# Side-chain swaps in a minibinder against TsaB

The target is TsaB from Bacteroidota, the type 1 dimerization subunit of the tRNA (adenosine(37)-N6)-threonylcarbamoyltransferase complex.

Target sequence: MALILSLETSASSCAVALHHEKALVSTLEVNEPQAHASKLASLIHDVFKESGFHIRQLNAVAVSAGPGSYTGLRIGTSTAKGICYAYNIPLIAVNTLDVLAVSFLEQHDGKKGLLCPMIDAKRMEVYCQVMDSGLNIVQAVEAKVVDETSFSELLKDHEMFFFGDGAAKCSAVITHSNAVFVDHIRPEASMLGRMASEKFEKKEFEDLVAFTPFYLKDFVAKKAGSVF

Starting design, an 83-residue minibinder: MSDDFDYEDSKEYLRFYLKLMKEGQEQYGDETVEQIMKVILDKFGPKNYEILLKLLKEIEDEDPELKEVVKLMKKKVEEAIKE

Modelled complex:
């Protein structure tokens, strides 16, 4: 009977979810332009208070592994590691693009076609992958400079759904009639927790010492020196 | 943006870690505490160690129950500064 805390901090929002035996028990979110560590700590306290579970009952902590915001991923990862060390429990990581895809399907059940979750990588670059509606990988995660010919082979034969914070800028460039841009899809902590519950059963745990999320690599280097 | 350093945000986050250190020390002993201290040092980075010492003093004054783990963390920061 697994109790799993999930921390979704890869996007502009800061969200937590608590799952027990794979069922969502409580979820809380703060949507602010600048997600902060103090907000995350408060959400964790409140989700346990609301649920009636004690943090000592945790069996694992899950995080979005990225790609995503450097600041958000660093906060989520370090918070999760601290909890895992304090209670001697495993860390679970889930790719943010996978969380986005599951979040899309939760809101748009029954859609047929290919899924393309997209995370903004600045300029006309995105981190994306292509999946079928069963979540099988069609094109693996990559950093892609998007232009009018992007995805053209897939778009010939498939309706494709583009979503995530990288998608809006692509809509001006990808104009194929099979391309559908869906607003307001964000990685949901509740979906992260469902995926984490599955990984827990399979004992798919991270190396707590070595784990590092997938930062926006070039952004981190350029932020240290200048804005590119 | 810089490392998103915000004094009050960092203080509240540090308080959270210190509570985790206290909990971990009580349940699992000093090895767990050592790992949490490494997470704290990594989060702040060397350029912020003097600020970290200031925050630790403030938290010690505000939360006496954390005094033991604050002492451990201060020692760890001071050792890291000497490197």
């Amino acid at each position: 009977m697994a109790l799993i805390l999930s921390l979704e901090t890869s996007a502009s929002s800061c969200a937590v979810a608590l799952h027990h035996e794979k069922a969502l028990v409580s979820t809380l979110e703060v949507n602010e332009p600048q997600a902060h560590a103090s907000k995350l700590a408060s959400l964790i306290h409140d989700v346990f208070k609301e649920s009636g579970f004690h943090i000592r009952q945790l069996n694992a902590v899950a995080v979005s592994a990225g790609p995503g915001s450097y600041t958000g991923l660093r906060i989520g990862t370090s918070t999760a590691k601290g909890i895992c060390y304090a209670y001697n429990i495993p860390l679970i990581a889930v790719n943010t693009l996978d969380v986005l895809a599951v979040s899309f399907l939760e809101q748009h059940d029954g859609k047929k076609g290919l899924l393309c979750p997209m995370i903004d990588a600045k300029r006309m670059e995105v981190y994306c992958q292509v999946m079928d509606s069963g979540l099988n990988i069609v094109q693996a995660v990559e950093a892609k400079v998007v232009d009018e010919t992007s995805f053209s082979e897939l778009l010939k034969d498939h309706e494709m759904f583009f979503f995530g914070d990288g998608a809006a800028k692509c809509s001006a460039v990808i104009t194929h009639s099979n391309a559908v841009f869906v607003d307001h899809i964000r990685p949901e902590a509740s979906m992260l927790g469902r995926m984490a519950s599955e990984k827990f059963e399979k004992k798919e745990f991270e190396d707590l010492v070595a784990f590092t999320p997938f930062y926006l690599k070039d952004f981190v280097a350029k932020k240290a020196g200048s804005v590119f | 943006m810089s490392d998103d350093f915000d004094y009050e945000d960092s203080k509240e986050y540090l308080r959270f870690y210190l509570k985790l250190m206290k909990e971990g020390q009580e349940q699992y002993g000093d090895e767990t505490v050592e790992q949490i201290m490494k997470v704290i040092l990594d989060k702040f980075g060397p350029k912020n160690y003097e600020i970290l010492l200031k925050l630790l003093k403030e938290i010690e004054d505000e939360d006496p129950e954390l005094k033991e783990v604050v002492k451990l963390m201060k020692k760890k920061v001071e050792e890291a500064i000497k490197e």

The site on the target is mostly helical. One stretch runs from R74 and I75, past the small residues S78, T79 and G82, to I83, Y85, A86 and Y87. Other helical positions include A37, S38, A41 and R56, while loops supply H36, N88 and the hydrophobic V227 and F228.

Nothing here has been tested at the bench, and all structures and effects on binding are computed predictions. Each candidate is built on the best design so far, called the baseline, and compared with it. The first baseline is the starting design, which cannot be placed on the target with confidence.

## Candidate 1: Q35P

Given Q35P, the candidate is expected to fall short of the baseline in binding the target. Position 35 lies in the binder's second helix, and neither version has a reliable pose from which to read contacts. Proline lacks the amide hydrogen that helical hydrogen bonding needs, so a disturbed helix is a plausible cause. The swap is dropped.

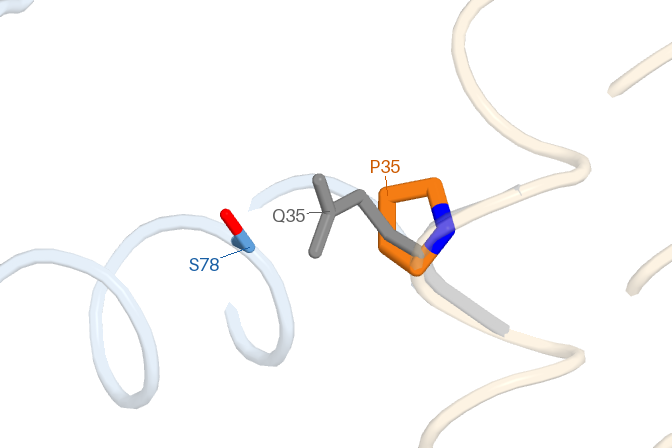
Q35P near target S78, with the old binder laid onto the new pose, the old side chain in gray, the new one in orange and the target residue in blue. Throughout, dashed lines are the polar contacts of just the one model drawn; only those that persist from model to model count as bonds in the text.

## Candidate 2: Y28K

Y28K, when placed in the baseline, leaves predicted binding about where it was. An aromatic ring in the binder's first helix gives way to a flexible, positively charged chain. The placement is uncertain before and after, so the tie says little about what this position would prefer in a settled interface. The baseline keeps Y28.

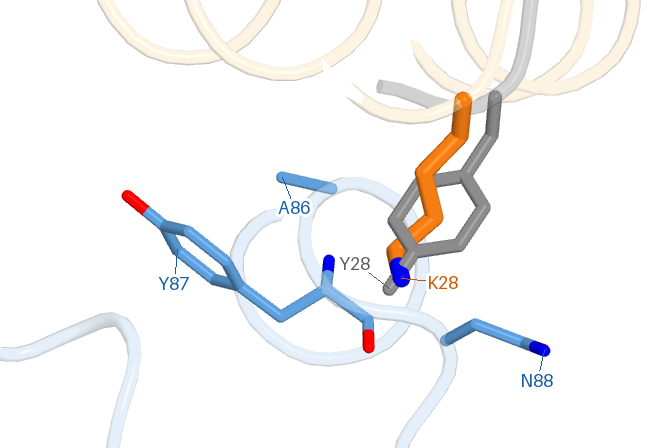
Y28K with target residues A86, Y87 and N88.

## Candidate 3: E23M

E23M is predicted to weaken binding. It replaces a carboxylate in the binder's first helix with an uncharged, hydrophobic side chain. The lost charge may matter, but neither design docks convincingly enough for contacts to explain the result. The swap is discarded.

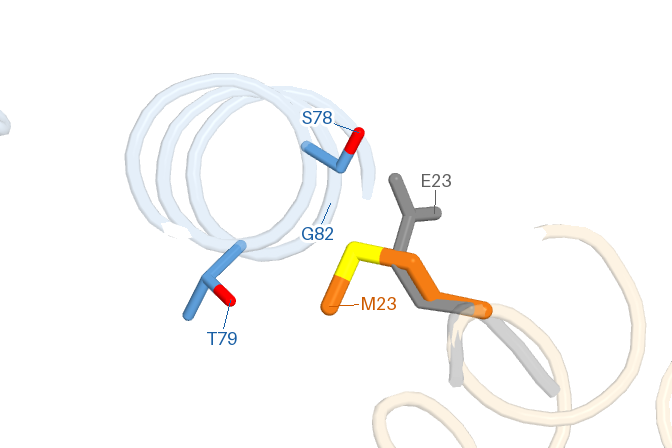
E23M with target S78, T79 and G82, the old binder laid onto the new pose.

## Candidate 4: Q27R/D42L

Under Q27R/D42L, the computed affinity moves downward. The binder gains a positive charge in its first helix and trades a negative charge for a hydrophobic group in its second. There is still no dependable pose, and the effects of the two swaps cannot be separated. Neither is kept.

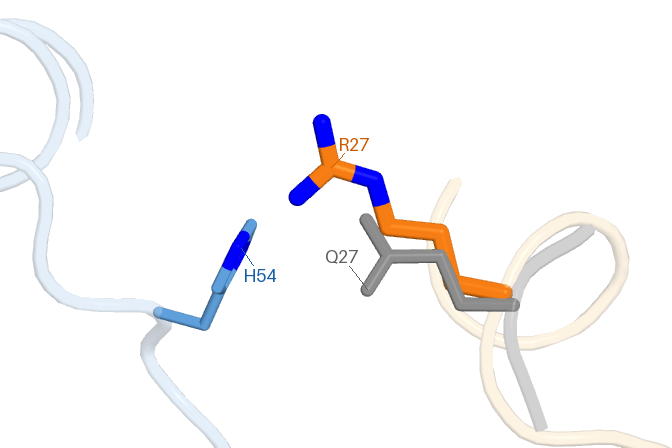
Q27R with target H54, the old binder laid onto the new pose.

## Candidate 5: D9S/G24R

In this model, D9S/G24R appears to leave the binder worse at binding the target. Both swaps fall in the first helix, where one exchanges a carboxylate for a hydroxyl and the other puts a long cationic side chain in place of glycine. With the docking unresolved, the loss cannot be traced to a contact or to either swap. The baseline stands.

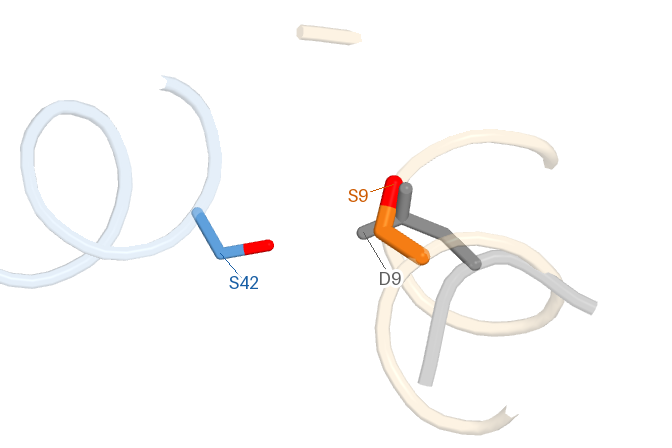
D9S with target S42, the old binder laid onto the new pose.

## Candidate 6: E23Q

E23Q: a worse binder, by prediction. Again there are no trustworthy contacts, but the chemistry is informative. Glutamine is nearly the size and shape of glutamate and lacks its charge. Together with E23M, this suggests that negative charge is useful at binder position 23. The swap is dropped.

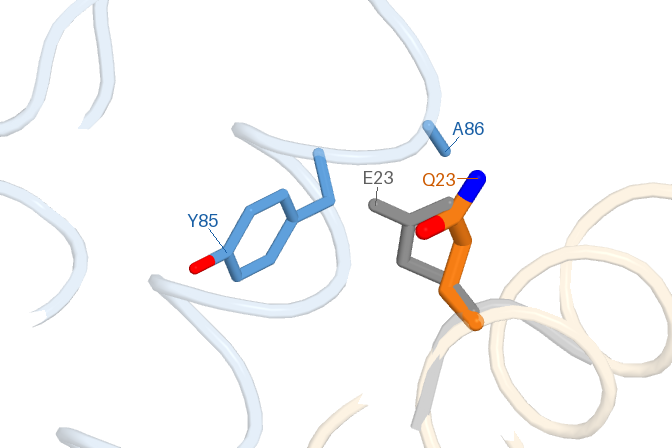
E23Q with target Y85 and A86, the old binder laid onto the new pose.

## Candidate 7: E23D

Given E23D, the candidate is expected to surpass the baseline in binding the target. The binder now takes a well-defined pose, in which D23 forms a salt bridge with target R56. It also rests against target Y87 and makes a hydrogen bond to it.

Aspartate keeps the charge that methionine and glutamine remove, on a chain one methylene shorter than glutamate. A reading that fits all four residues is that this spot favors a carboxylate held close to the helix. E23D enters the baseline.

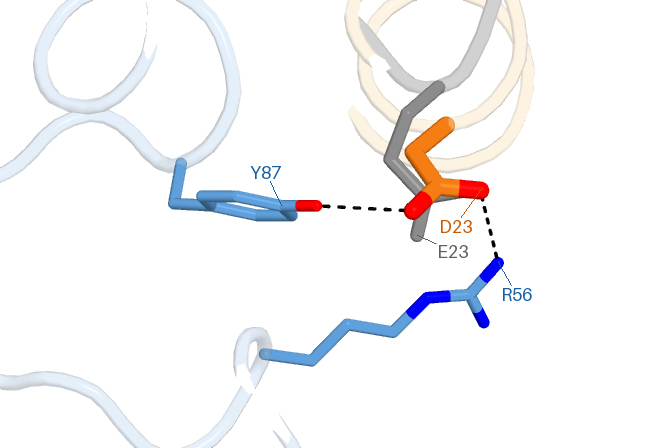
E23D with target R56 and Y87.

## Candidate 8: Y13R/E26S

Y13R/E26S, when placed in the baseline, shifts predicted binding sharply for the worse, and the pose becomes uncertain. Both positions are in the binder's first helix. In the baseline, Y13 lies against target A37 and hydrogen-bonds to the side chain and backbone of target T79, whereas E26 only grazes target R56. Losing the tyrosine is therefore the likelier cause, although the paired swaps cannot establish that. Both are rejected.

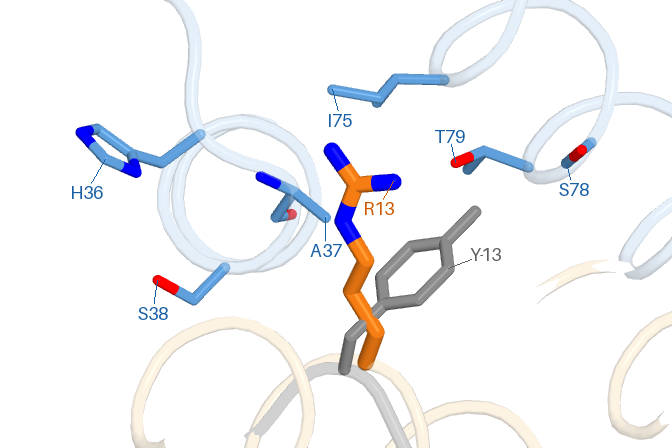
Y13R laid onto the earlier design's pose, with target H36, A37, S38, I75, S78 and T79.

## Candidate 9: S2M

S2M greatly weakens modelled binding. S2 sits in a loop at the binder's N-terminus and makes no lasting contact with the target, yet with methionine there the binder has no reliable placement. The contacts do not explain this result. The baseline keeps S2.

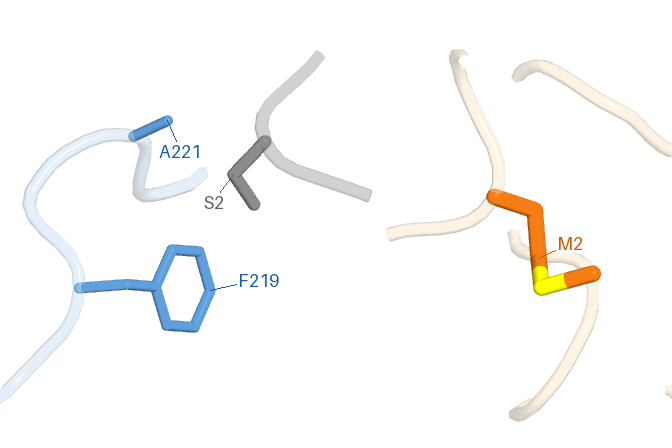
S2M laid onto the earlier design's pose, with target F219 and A221.

## Candidate 10: G24P

Under G24P, the predicted affinity moves steeply downward. Binder G24 only brushes target A86, and with proline the docking is no longer well defined. Proline may distort the first helix right beside D23, disturbing its approach to target R56 and Y87. A position with little contact of its own can still matter through its backbone. Glycine stays.

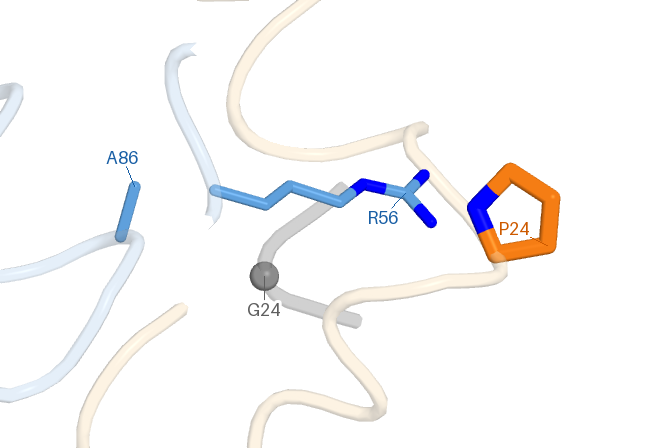
G24P laid onto the earlier design's pose, with target R56 and A86.

## Candidate 11: K43L/K82A

In this model, K43L/K82A appears to leave the binder far better at binding the target. In the binder's second helix, K43 makes only glancing contact with target R74, whereas L43 forms a hydrogen bond to that arginine through its own backbone. Binder position 82, in the fourth helix, has no persistent target contact as lysine or as alanine.

Removing a positive charge beside R74 may relieve repulsion and let the helix settle closer. This makes K43L the easier swap to rationalize, but neither is tested alone, so the credit belongs to the pair. Both join E23D in the baseline.

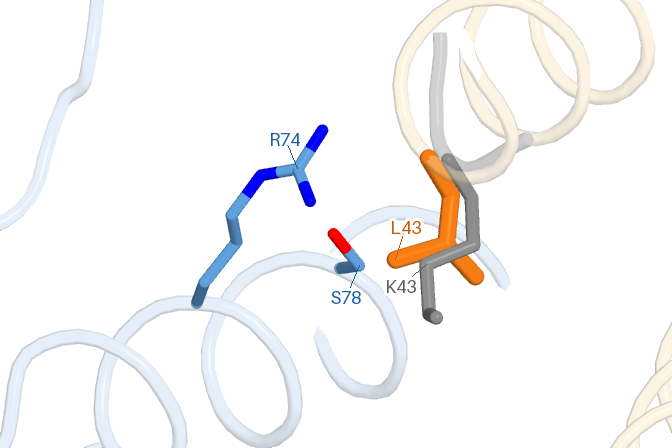
K43L with target R74 and S78.

## Candidate 12: Y17F

Y17F: a much better binder, as computed. Y17, in the binder's first helix, touches target S78 and hydrogen-bonds to the backbone of S78 and T79. Phenylalanine has no hydroxyl and gives up those bonds, but its ring lies across target S78, T79 and G82. Elsewhere, binder S10, Y13 and L43 all gain contact with target F228.

A hydrogen bond is not automatically a net gain, because a buried hydroxyl must shed water and takes up room. Here the plain ring probably fits more closely against the small residues of the target helix. Y17F is carried forward.

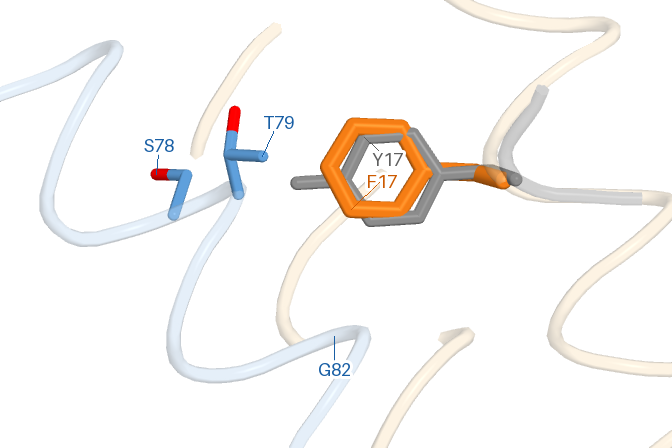
Y17F with target S78, T79 and G82.

## Candidate 13: F16L

Given F16L, the candidate is expected to fall far short of the baseline in binding the target. F16, in the binder's first helix, spans target A41, T79 and I83, while leucine reaches only A41. Binder D9 also loses its contact with target H36 and its hydrogen bonds to the backbone of target A37 and S38.

Binder Y13 and L43 pick up contact with target I75, which evidently does not compensate. Leucine is hydrophobic too, so the reach and flat shape of the ring are probably what count. F16 is retained.

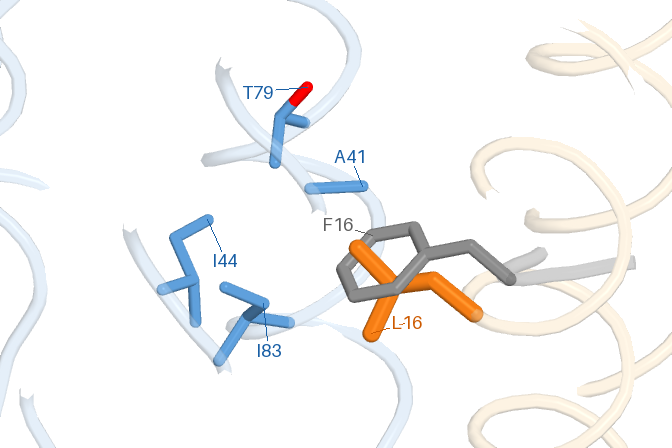
F16L with target A41, I44, T79 and I83.

## Candidate 14: F16L/K71Q

F16L/K71Q, when placed in the baseline, brings a large unfavorable shift in predicted binding. L16 again touches only target A41, and binder D9 again loses the same contacts with target H36, A37 and S38, while binder Y13 gains target I75. Position 71, in the binder's fourth helix, has no stable contact with the target in either form. The result resembles F16L alone, with no sign of rescue by K71Q. Neither swap is kept.

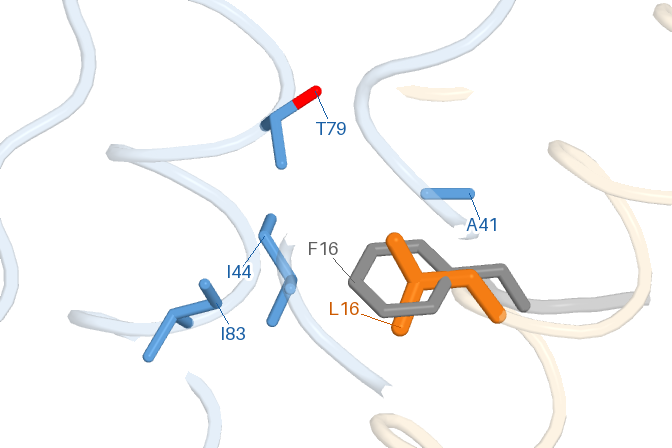
The F16L swap of F16L/K71Q, with target A41, I44, T79 and I83.

## Candidate 15: F16L/Q35K

F16L/Q35K is predicted to weaken binding. Binder position 35 leans on target Y85 whether it is glutamine or lysine. The losses at binder positions 16 and 9 recur, as does the contact between binder Y13 and target I75, and this time the pose shifts. The penalty is milder than with F16L alone, so Q35K may offset part of it, although its unchanged contact does not show how. Both swaps are dropped.

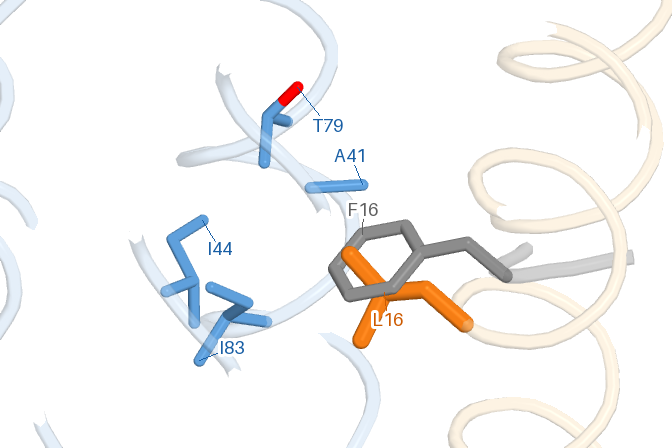
The F16L swap of F16L/Q35K, with target A41, I44, T79 and I83.

## The resulting design

The best design overall is candidate 12, which carries Y17F/E23D/K43L/K82A. It is predicted to bind far better than the starting design, and its interface is modelled with confidence.

Final sequence: MSDDFDYEDSKEYLRFFLKLMKDGQEQYGDETVEQIMKVILDLFGPKNYEILLKLLKEIEDEDPELKEVVKLMKKKVEEAIAE

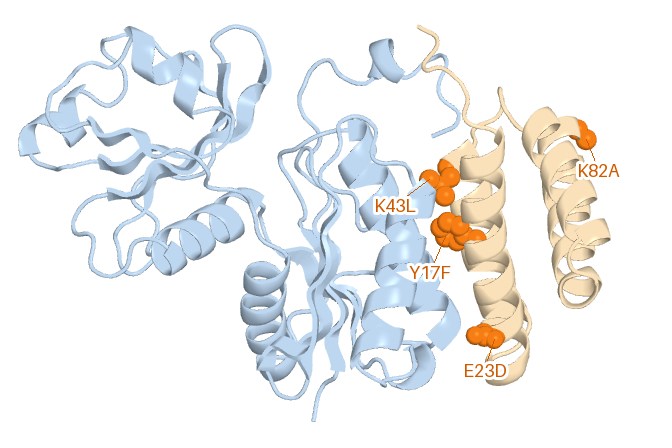
The whole final complex, with the target in pale blue, the binder in pale orange and the side chains that differ from the start as orange spheres.

## What this target wants from a binder

The predictions favor a row of aromatic and hydrophobic side chains on the binder's first helix. Phenylalanine is preferred to leucine at position 16, where it bridges target A41, T79 and I83, and to tyrosine at position 17, against target S78, T79 and G82. Binder Y13 meets target A37 and F228 while hydrogen-bonding to T79 and the backbone of I75. Binder L20, which is never varied, continues the row over target G82, I83, A86 and Y87.

Polar contacts flank this row. Binder position 23 does best with the short, acidic aspartate, facing target R56 and Y87. At the other end, binder D9 hydrogen-bonds to target A37 and S38, though no candidate isolates its contribution.

On the second helix, binder T32, Q35, I36 and V39 together cover target S78, Y85 and A86, and the backbones of binder D42 and L43 bond to target R74. Uncharged leucine is favored at 43, on evidence shared with K82A. Binder F5, S10, Y13, L43 and F44 gather around target V227 and F228. Most of these roles are read from the modelled structure and are not tested individually.

The predictions argue against proline at the binder's helical positions 24 and 35, a neutral side chain at 23, loss of the ring at 16 and a ring hydroxyl at 17. More tentatively, because the evidence comes from paired swaps, they also disfavor arginine at 13 and lysine at 43.